# Side chains at a minibinder interface with an archaeal zinc protease domain

Target sequence: MAKTVVGITESVTIIAGKNVKTYAVFDTGARLTSIDIKLAGEAQVGPIIRTTKVKNPSLKVKTTRPVVLIKVRIKGKVYECEANIQDRSHMTAPMIIGRNVIAGNFIVDASKNLKKFNEMRRLKGMPESHGIRRIADFSGGKGTKK

Starting binder, 69 residues: MMTKEEIIQKLIEAYAYAVKIGNPDLAIRVLAAHVKALDGQDAGKEWQEIKEKAKKLGVDLTKPPEQLQ

This is the structural model for those sequences.
Amino acid sequence: MAKTVVGITESVTIIAGKNVKTYAVFDTGARLTSIDIKLAGEAQVGPIIRTTKVKNPSLKVKTTRPVVLIKVRIKGKVYECEANIQDRSHMTAPMIIGRNVIAGNFIVDASKNLKKFNEMRRLKGMPESHGIRRIADFSGGKGTKK
Amino acid sequence: MMTKEEIIQKLIEAYAYAVKIGNPDLAIRVLAAHVKALDGQDAGKEWQEIKEKAKKLGVDLTKPPEQLQ
Repeated sequence: MAKTVVGITESVTIIAGKNVKTYAVFDTGARLTSIDIKLAGEAQVGPIIRTTKVKNPSLKVKTTRPVVLIKVRIKGKVYECEANIQDRSHMTAPMIIGRNVIAGNFIVDASKNLKKFNEMRRLKGMPESHGIRRIADFSGGKGTKK
Repeated sequence: MMTKEEIIQKLIEAYAYAVKIGNPDLAIRVLAAHVKALDGQDAGKEWQEIKEKAKKLGVDLTKPPEQLQ
């Protein structure tokens, strides 16, 4: 069984009320796929099927996020997955693909598309990432889910 | 006067409506208000603004969902 190779970022298409093309970061440190509020609304995703609680890094407050079922086309194939909706305006990409999609389907080559990933970070004023040298880039560092 | 729970319920209904009519601007506004309310913040002002935008579209979001166009 051959898994599809993806880079640290790929262009993907959300298939919902409107098909919306975006860049997503493939984040092996995230359990659940996540989409930005604006992206979710533009694509007309839904309905909201549940909420999920996420522990605040301060450990004082759990935050709650809505969850939708989405379809996403990645490298020509369509995947159905749950995704939470949150404000990602300060993050490298408006979408991350989490382990709920990566597991069993993809191998992430952190050196592939790294130039594009660093371009996206520069547009957000973020430090350059050295993905092949730093495991932390996926698990708890700059812009990754904890 | 609406409770936080009533506002959240109305935001869920409003989101379904915004998707039904294909209005991304309304959908974004409703999702932002919904996330704010789920975080425990008062979204009453946002709900009032959403009602006004819908009213300009000819829709009264205070009505039950089955009565929405």

The target sequence comes from a putative ATP-dependent zinc protease domain-containing protein of a Candidatus Aenigmatarchaeota archaeon. The site spans a target helix (I37 to E42), the following loop (Q44 to I48) and strands carrying T51, T64, R65, P66 and I85. Binder helix 1 meets the loop, while helix 2 lies across the helix and strands.

All structures and binding outcomes here are computed, and none is measured. Every substitution is in the binder, and each trial is compared with the reference, the best design so far.

## Helix 1 and the face of helix 2

Trial 1. Predicted affinity class for Y15F/P24N: severely compromised. In the reference, binder Y15 rests against target V45 and I48 and hydrogen-bonds to the V45 backbone, while binder P24 only grazes the target. The variant has no reliable pose. Phenylalanine lacks the hydroxyl, so losing that bond is a plausible cause, though replacing the proline may also matter.

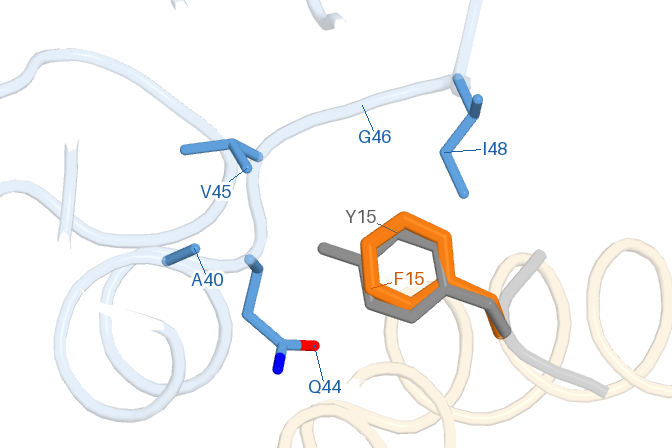
Y15F laid onto the reference pose, with the old side chain gray, the new one orange and target residues, including V45 and I48, blue. Here and below, any dashes link polar atoms that lie close in one sampled model; some don't hold up in repeat predictions, and the text doesn't count them.

Trial 2. Here's the takeaway for Y15L/A27M: predicted binding deteriorates sharply. The binder cannot be placed with confidence. Leucine lacks both the ring and hydroxyl of Y15, and binder A27 sits against target G41, where I suspect methionine has too little room.

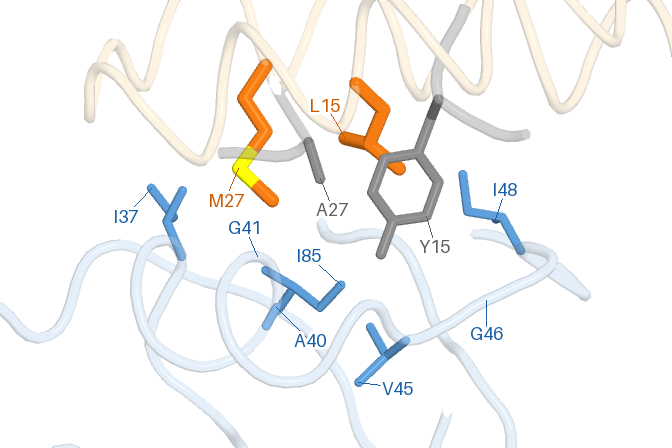
Y15L/A27M with target G41, V45 and I48.

Trial 3. I'd call V35P/L38F a heavy loser for predicted binding. Binder V35 normally contacts target I37 and P66, and binder L38 covers target T51, T64, R65 and P66. No dependable pose emerges. Proline lacks the backbone NH a helix needs, so distortion of helix 2 is likely, but its effect is not separated from the phenylalanine's.

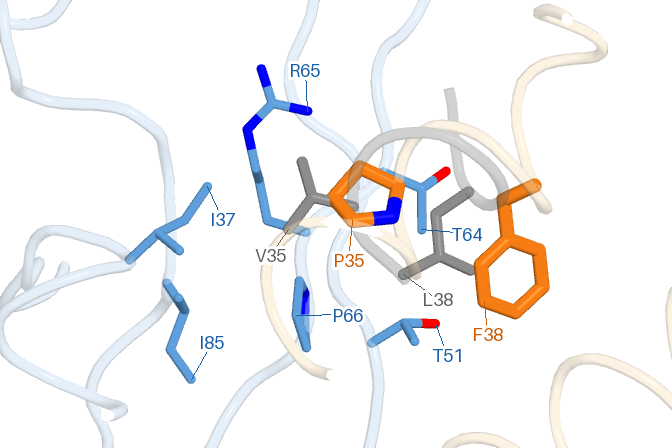
V35P/L38F laid onto the reference pose, near target I37, T64, R65 and P66.

Trial 4. P24E/A27T is strongly unfavorable for modelled binding. Unlike the lightly engaged proline, binder E24 forms a salt bridge with target K18, but it also presses against negatively charged target E42. Binder T27 keeps alanine's contact with target G41 and adds a hydrogen bond to its backbone. Charge repulsion, or threonine's poorer fit in a helix, may outweigh the new bonds.

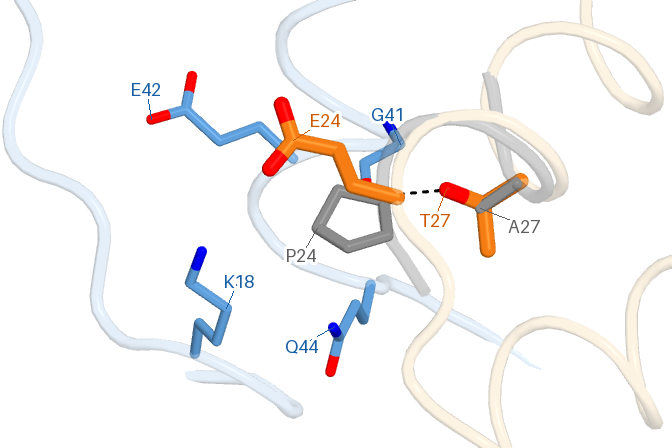
P24E/A27T with target K18, G41 and E42.

Trial 5. After I28F/L31E, the binder is expected to show a large loss in affinity relative to the reference. Binder I28 originally lies against target K38 and G41, and binder L31 against target A40 and I85. The variant's placement is uncertain. Burying glutamate in that nonpolar patch should be costly, and the bulkier F28 may add to the problem.

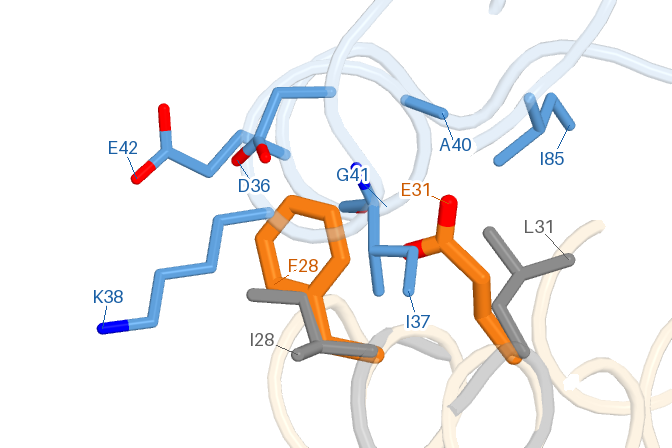
I28F/L31E laid onto the reference pose, near target K38, A40, G41 and I85.

Trial 6. Predicted affinity class for P24Q/D39Y: severely compromised. Tyrosine cannot reproduce the salt bridge from binder D39 to target R65, and the peripheral P24 may help shape the start of helix 2. Without a trustworthy pose, either explanation stays open.

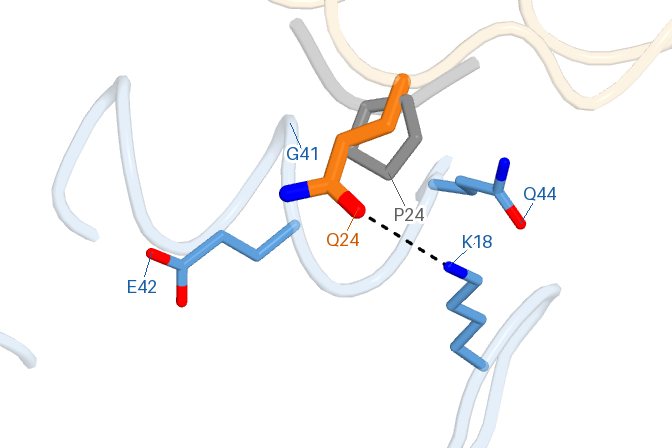
P24Q with target K18, G41, E42 and Q44.

## The connecting loop and its flanking helices

Trial 7. Here's the takeaway for V19S/G22Y: computed binding deteriorates. Binder V19 leans on target Q44, which serine hardly reaches. Binder Y22 settles against target K18 and Q44, which glycine only brushes. The added loop contact may not repay the packing lost from helix 1.

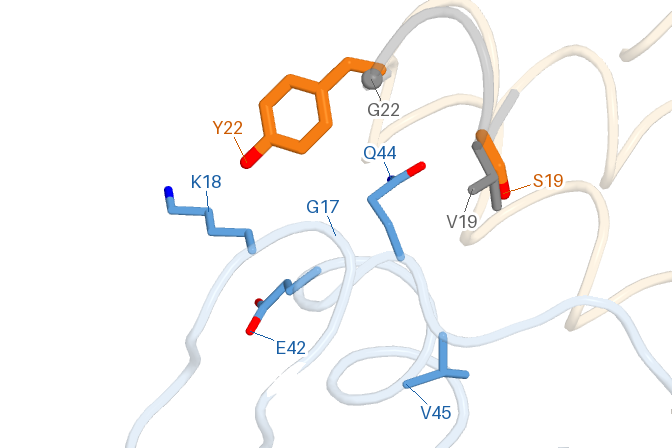
V19S/G22Y with target K18, Q44 and V45.

Trial 8. I'd call G22L/A27T a big loser for predicted binding, so the starting design remains the reference. Binder L22 contacts target G17 and Q44, and binder T27 hydrogen-bonds to target Q44 and the G41 backbone. These gains over glycine and alanine do not explain the result. A27T also appears in trial 4, which makes it a suspect.

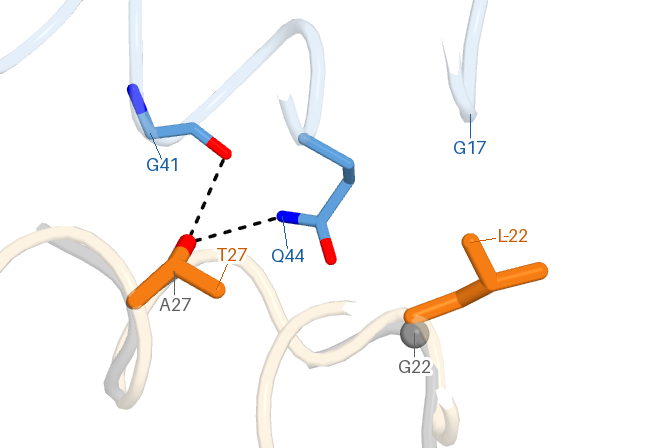
G22L/A27T with target G17, G41 and Q44.

Trial 9. G22L/A32Y is favorable for predicted binding, and both substitutions enter the reference. Binder L22 again meets target G17 and Q44. Where binder A32 scarcely reaches target I37, tyrosine lies against both I37 and K38, whose hydrocarbon portions plausibly suit a ring. Binder L31 also gains target I37, and target P66 trades binder L38 for H34. Credit cannot be divided, but L22 is evidently tolerable, strengthening the case against A27T.

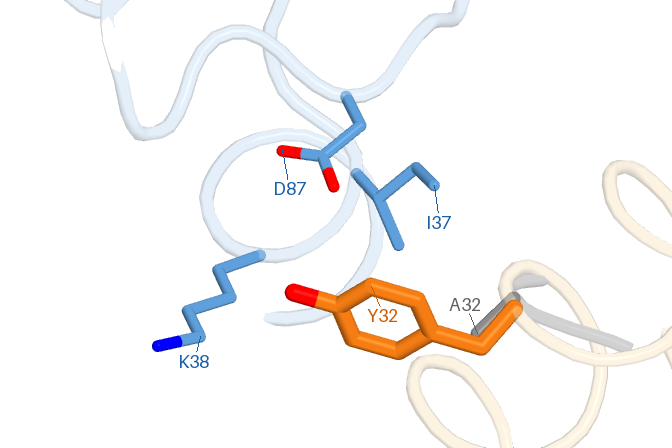
A32Y with target I37, K38 and D87.

Trial 10. After Y15N/A18S, the binder is predicted to lose affinity relative to the reference. The pose changes. Binder N15 contacts target I48 and hydrogen-bonds to its backbone, but gives up tyrosine's hold on target V45. Binder S18 loses alanine's faint contact with target Q44. A short polar side chain seems an incomplete replacement for Y15.

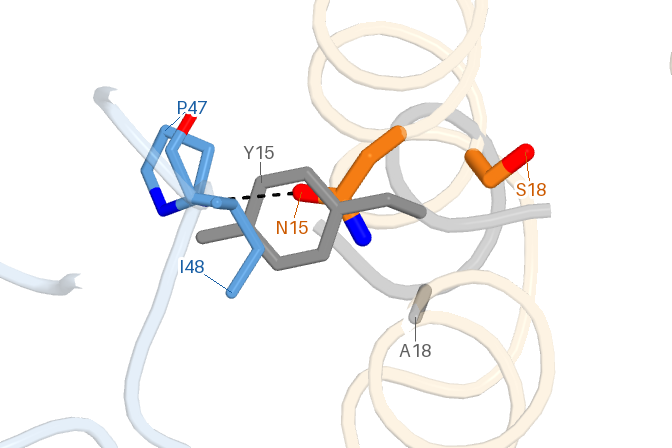
Y15N/A18S near target P47 and I48, with the old binder laid onto the new pose.

Trial 11. Predicted affinity class for N23Q/I28Y: badly compromised. The backbone of binder N23 hydrogen-bonds to target Q44, which Q23 merely skims. At binder position 28, tyrosine keeps target K38 but exchanges G41 for I37. Meanwhile binder L31, Y32 and H34 lose target I37, K38 and P66, respectively, although binder H34 picks up target I48 and binder D39 reaches target T63. My inference is that the larger ring displaces its neighbours.

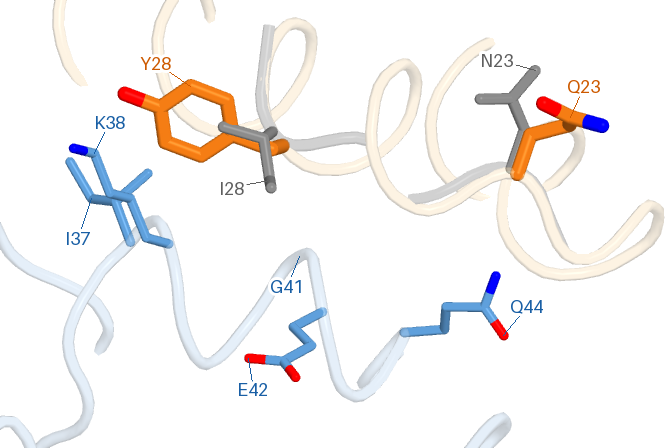
N23Q/I28Y with target I37, K38, G41 and Q44.

## Along the target's strands and the Q44 to I48 loop

Trial 12. Here's the takeaway for Y15I/L38S: modelled binding deteriorates greatly. No convincing pose is found. Isoleucine cannot supply the side-chain hydrogen bond to target V45, and serine offers little of the surface that binder L38 presents to target T64 and R65. Both helices probably lose support together.

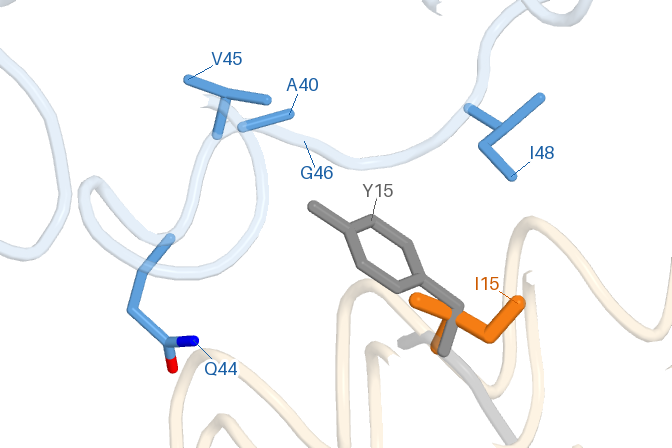
Y15I laid onto the reference pose, near target V45 and I48.

Trial 13. I'd call L22G/H34L a winner for predicted binding, and both substitutions carry forward. Restoring binder G22 leaves it only a glancing contact with target Q44, and the backbone hydrogen bond from binder N23 disappears. Binder L34 keeps histidine's contact with target P66, which binder L38 also regains. Nonpolar leucine may suit the proline ring better, though glycine could also relax the loop.

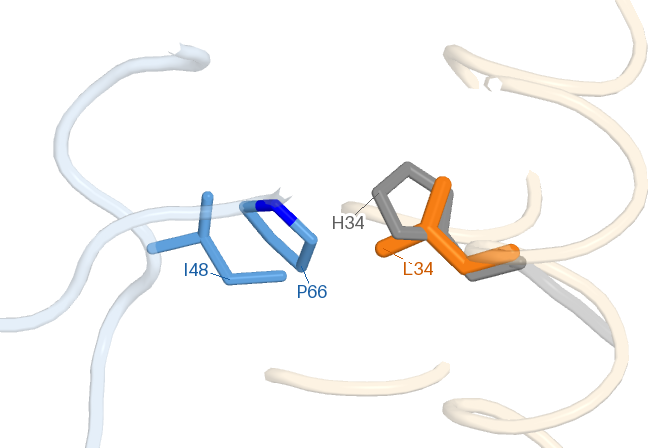
H34L with target I48 and P66.

Trial 14. A18P/V35F is roughly neutral for computed binding, so the reference stays. Neither alanine nor proline at binder position 18 makes a lasting target contact. Binder F35 keeps valine's partners, target I37 and P66, and adds R65, I85 and Q86. Elsewhere, packing on target V45 passes from binder Y15 to V19, and binder L38 loses target P66. Gains and losses may cancel.

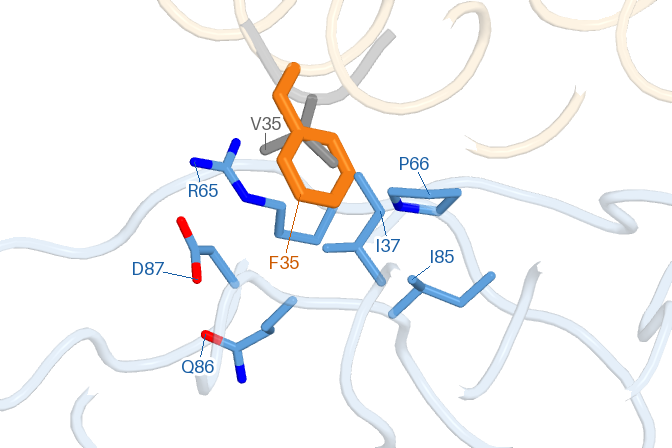
V35F with target I37, R65, P66, I85 and Q86.

Trial 15. After A16N/T62S, the binder is expected to gain affinity over the reference, and both substitutions are kept. Binder A16 has no persistent contact, whereas asparagine rests on target P47 and hydrogen-bonds to the I48 backbone. Binder V19 gains target V45, while binder L38 loses target P66. Binder position 62 makes no steady contact either way, so N16 is the likelier contributor, although it is not tested alone.

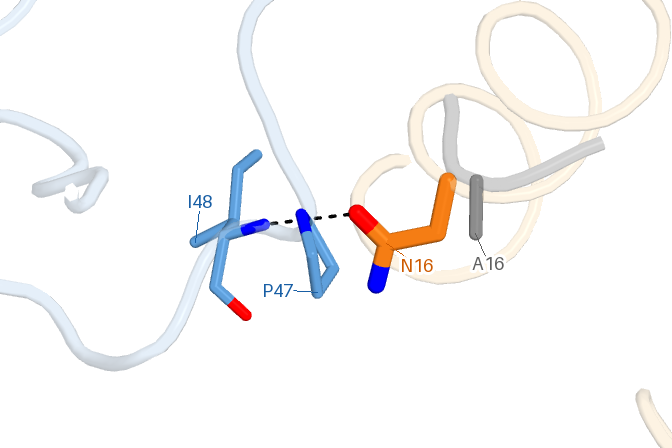
A16N with target P47 and I48.

Trial 16. Predicted affinity class for G22L/V35W: compromised, and neither substitution is kept. Binder L22 recovers its contacts with target G17 and Q44. Binder W35 retains valine's current partners, target I37 and R65, and extends to Q86 and D87, but the salt bridge between binder D39 and target R65 breaks. The bulky indole may disturb that pairing.

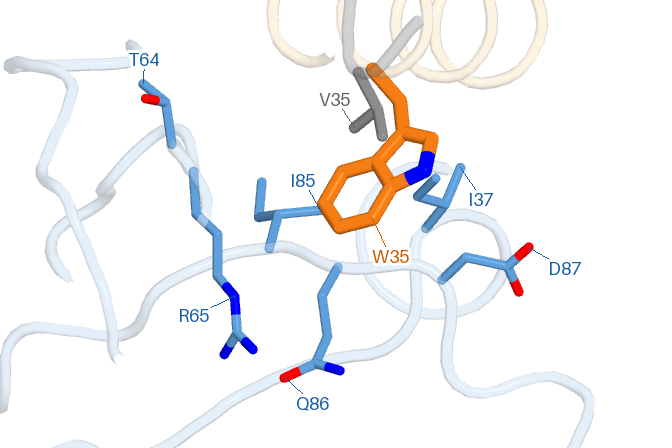
V35W with target I37, R65, Q86 and D87.

## The whole interface

The best design carries A16N/A32Y/H34L/T62S, with position 22 back to glycine. It has a confidently modelled interface and is predicted to bind far better than the start.

Final binder: MMTKEEIIQKLIEAYNYAVKIGNPDLAIRVLYALVKALDGQDAGKEWQEIKEKAKKLGVDLSKPPEQLQ

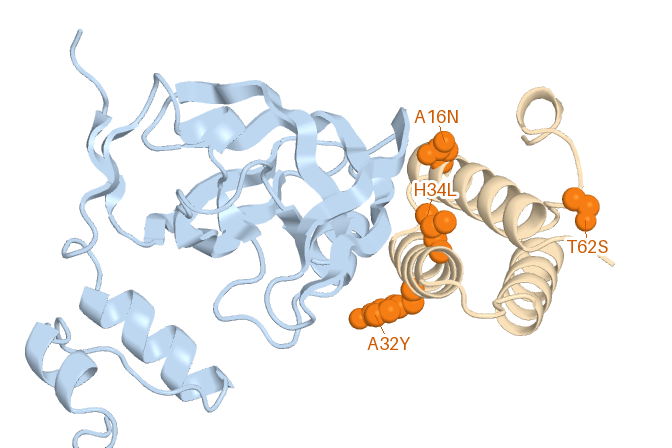
The final complex, with the target pale blue, the binder pale orange and side chains that differ from the start as orange spheres.

Against the target's Q44 to I48 loop, the predictions favor side chains that both pack and hydrogen-bond to backbone. Binder Y15 does this at target V45 and binder N16 at target P47 and I48, with nonpolar support from binder I12 and V19.

On helix 2, they favor a largely hydrophobic face. Binder I28 and L31 and the aromatic Y32 cover the target helix, while aliphatic binder L34, V35 and L38 meet the strand carrying target R65 and P66. Acidic binder D39 pairs with that arginine. Binder position 27, facing target G41, seems best kept small, and the connecting loop needs no large side chain at 22.

The predictions argue against replacing binder Y15 or P24, enlarging 27 or 28, placing a charge at 31, using proline or tryptophan at 35, or giving up L38 or D39. Each warning comes from paired substitutions, so the blame on any one residue remains an inference.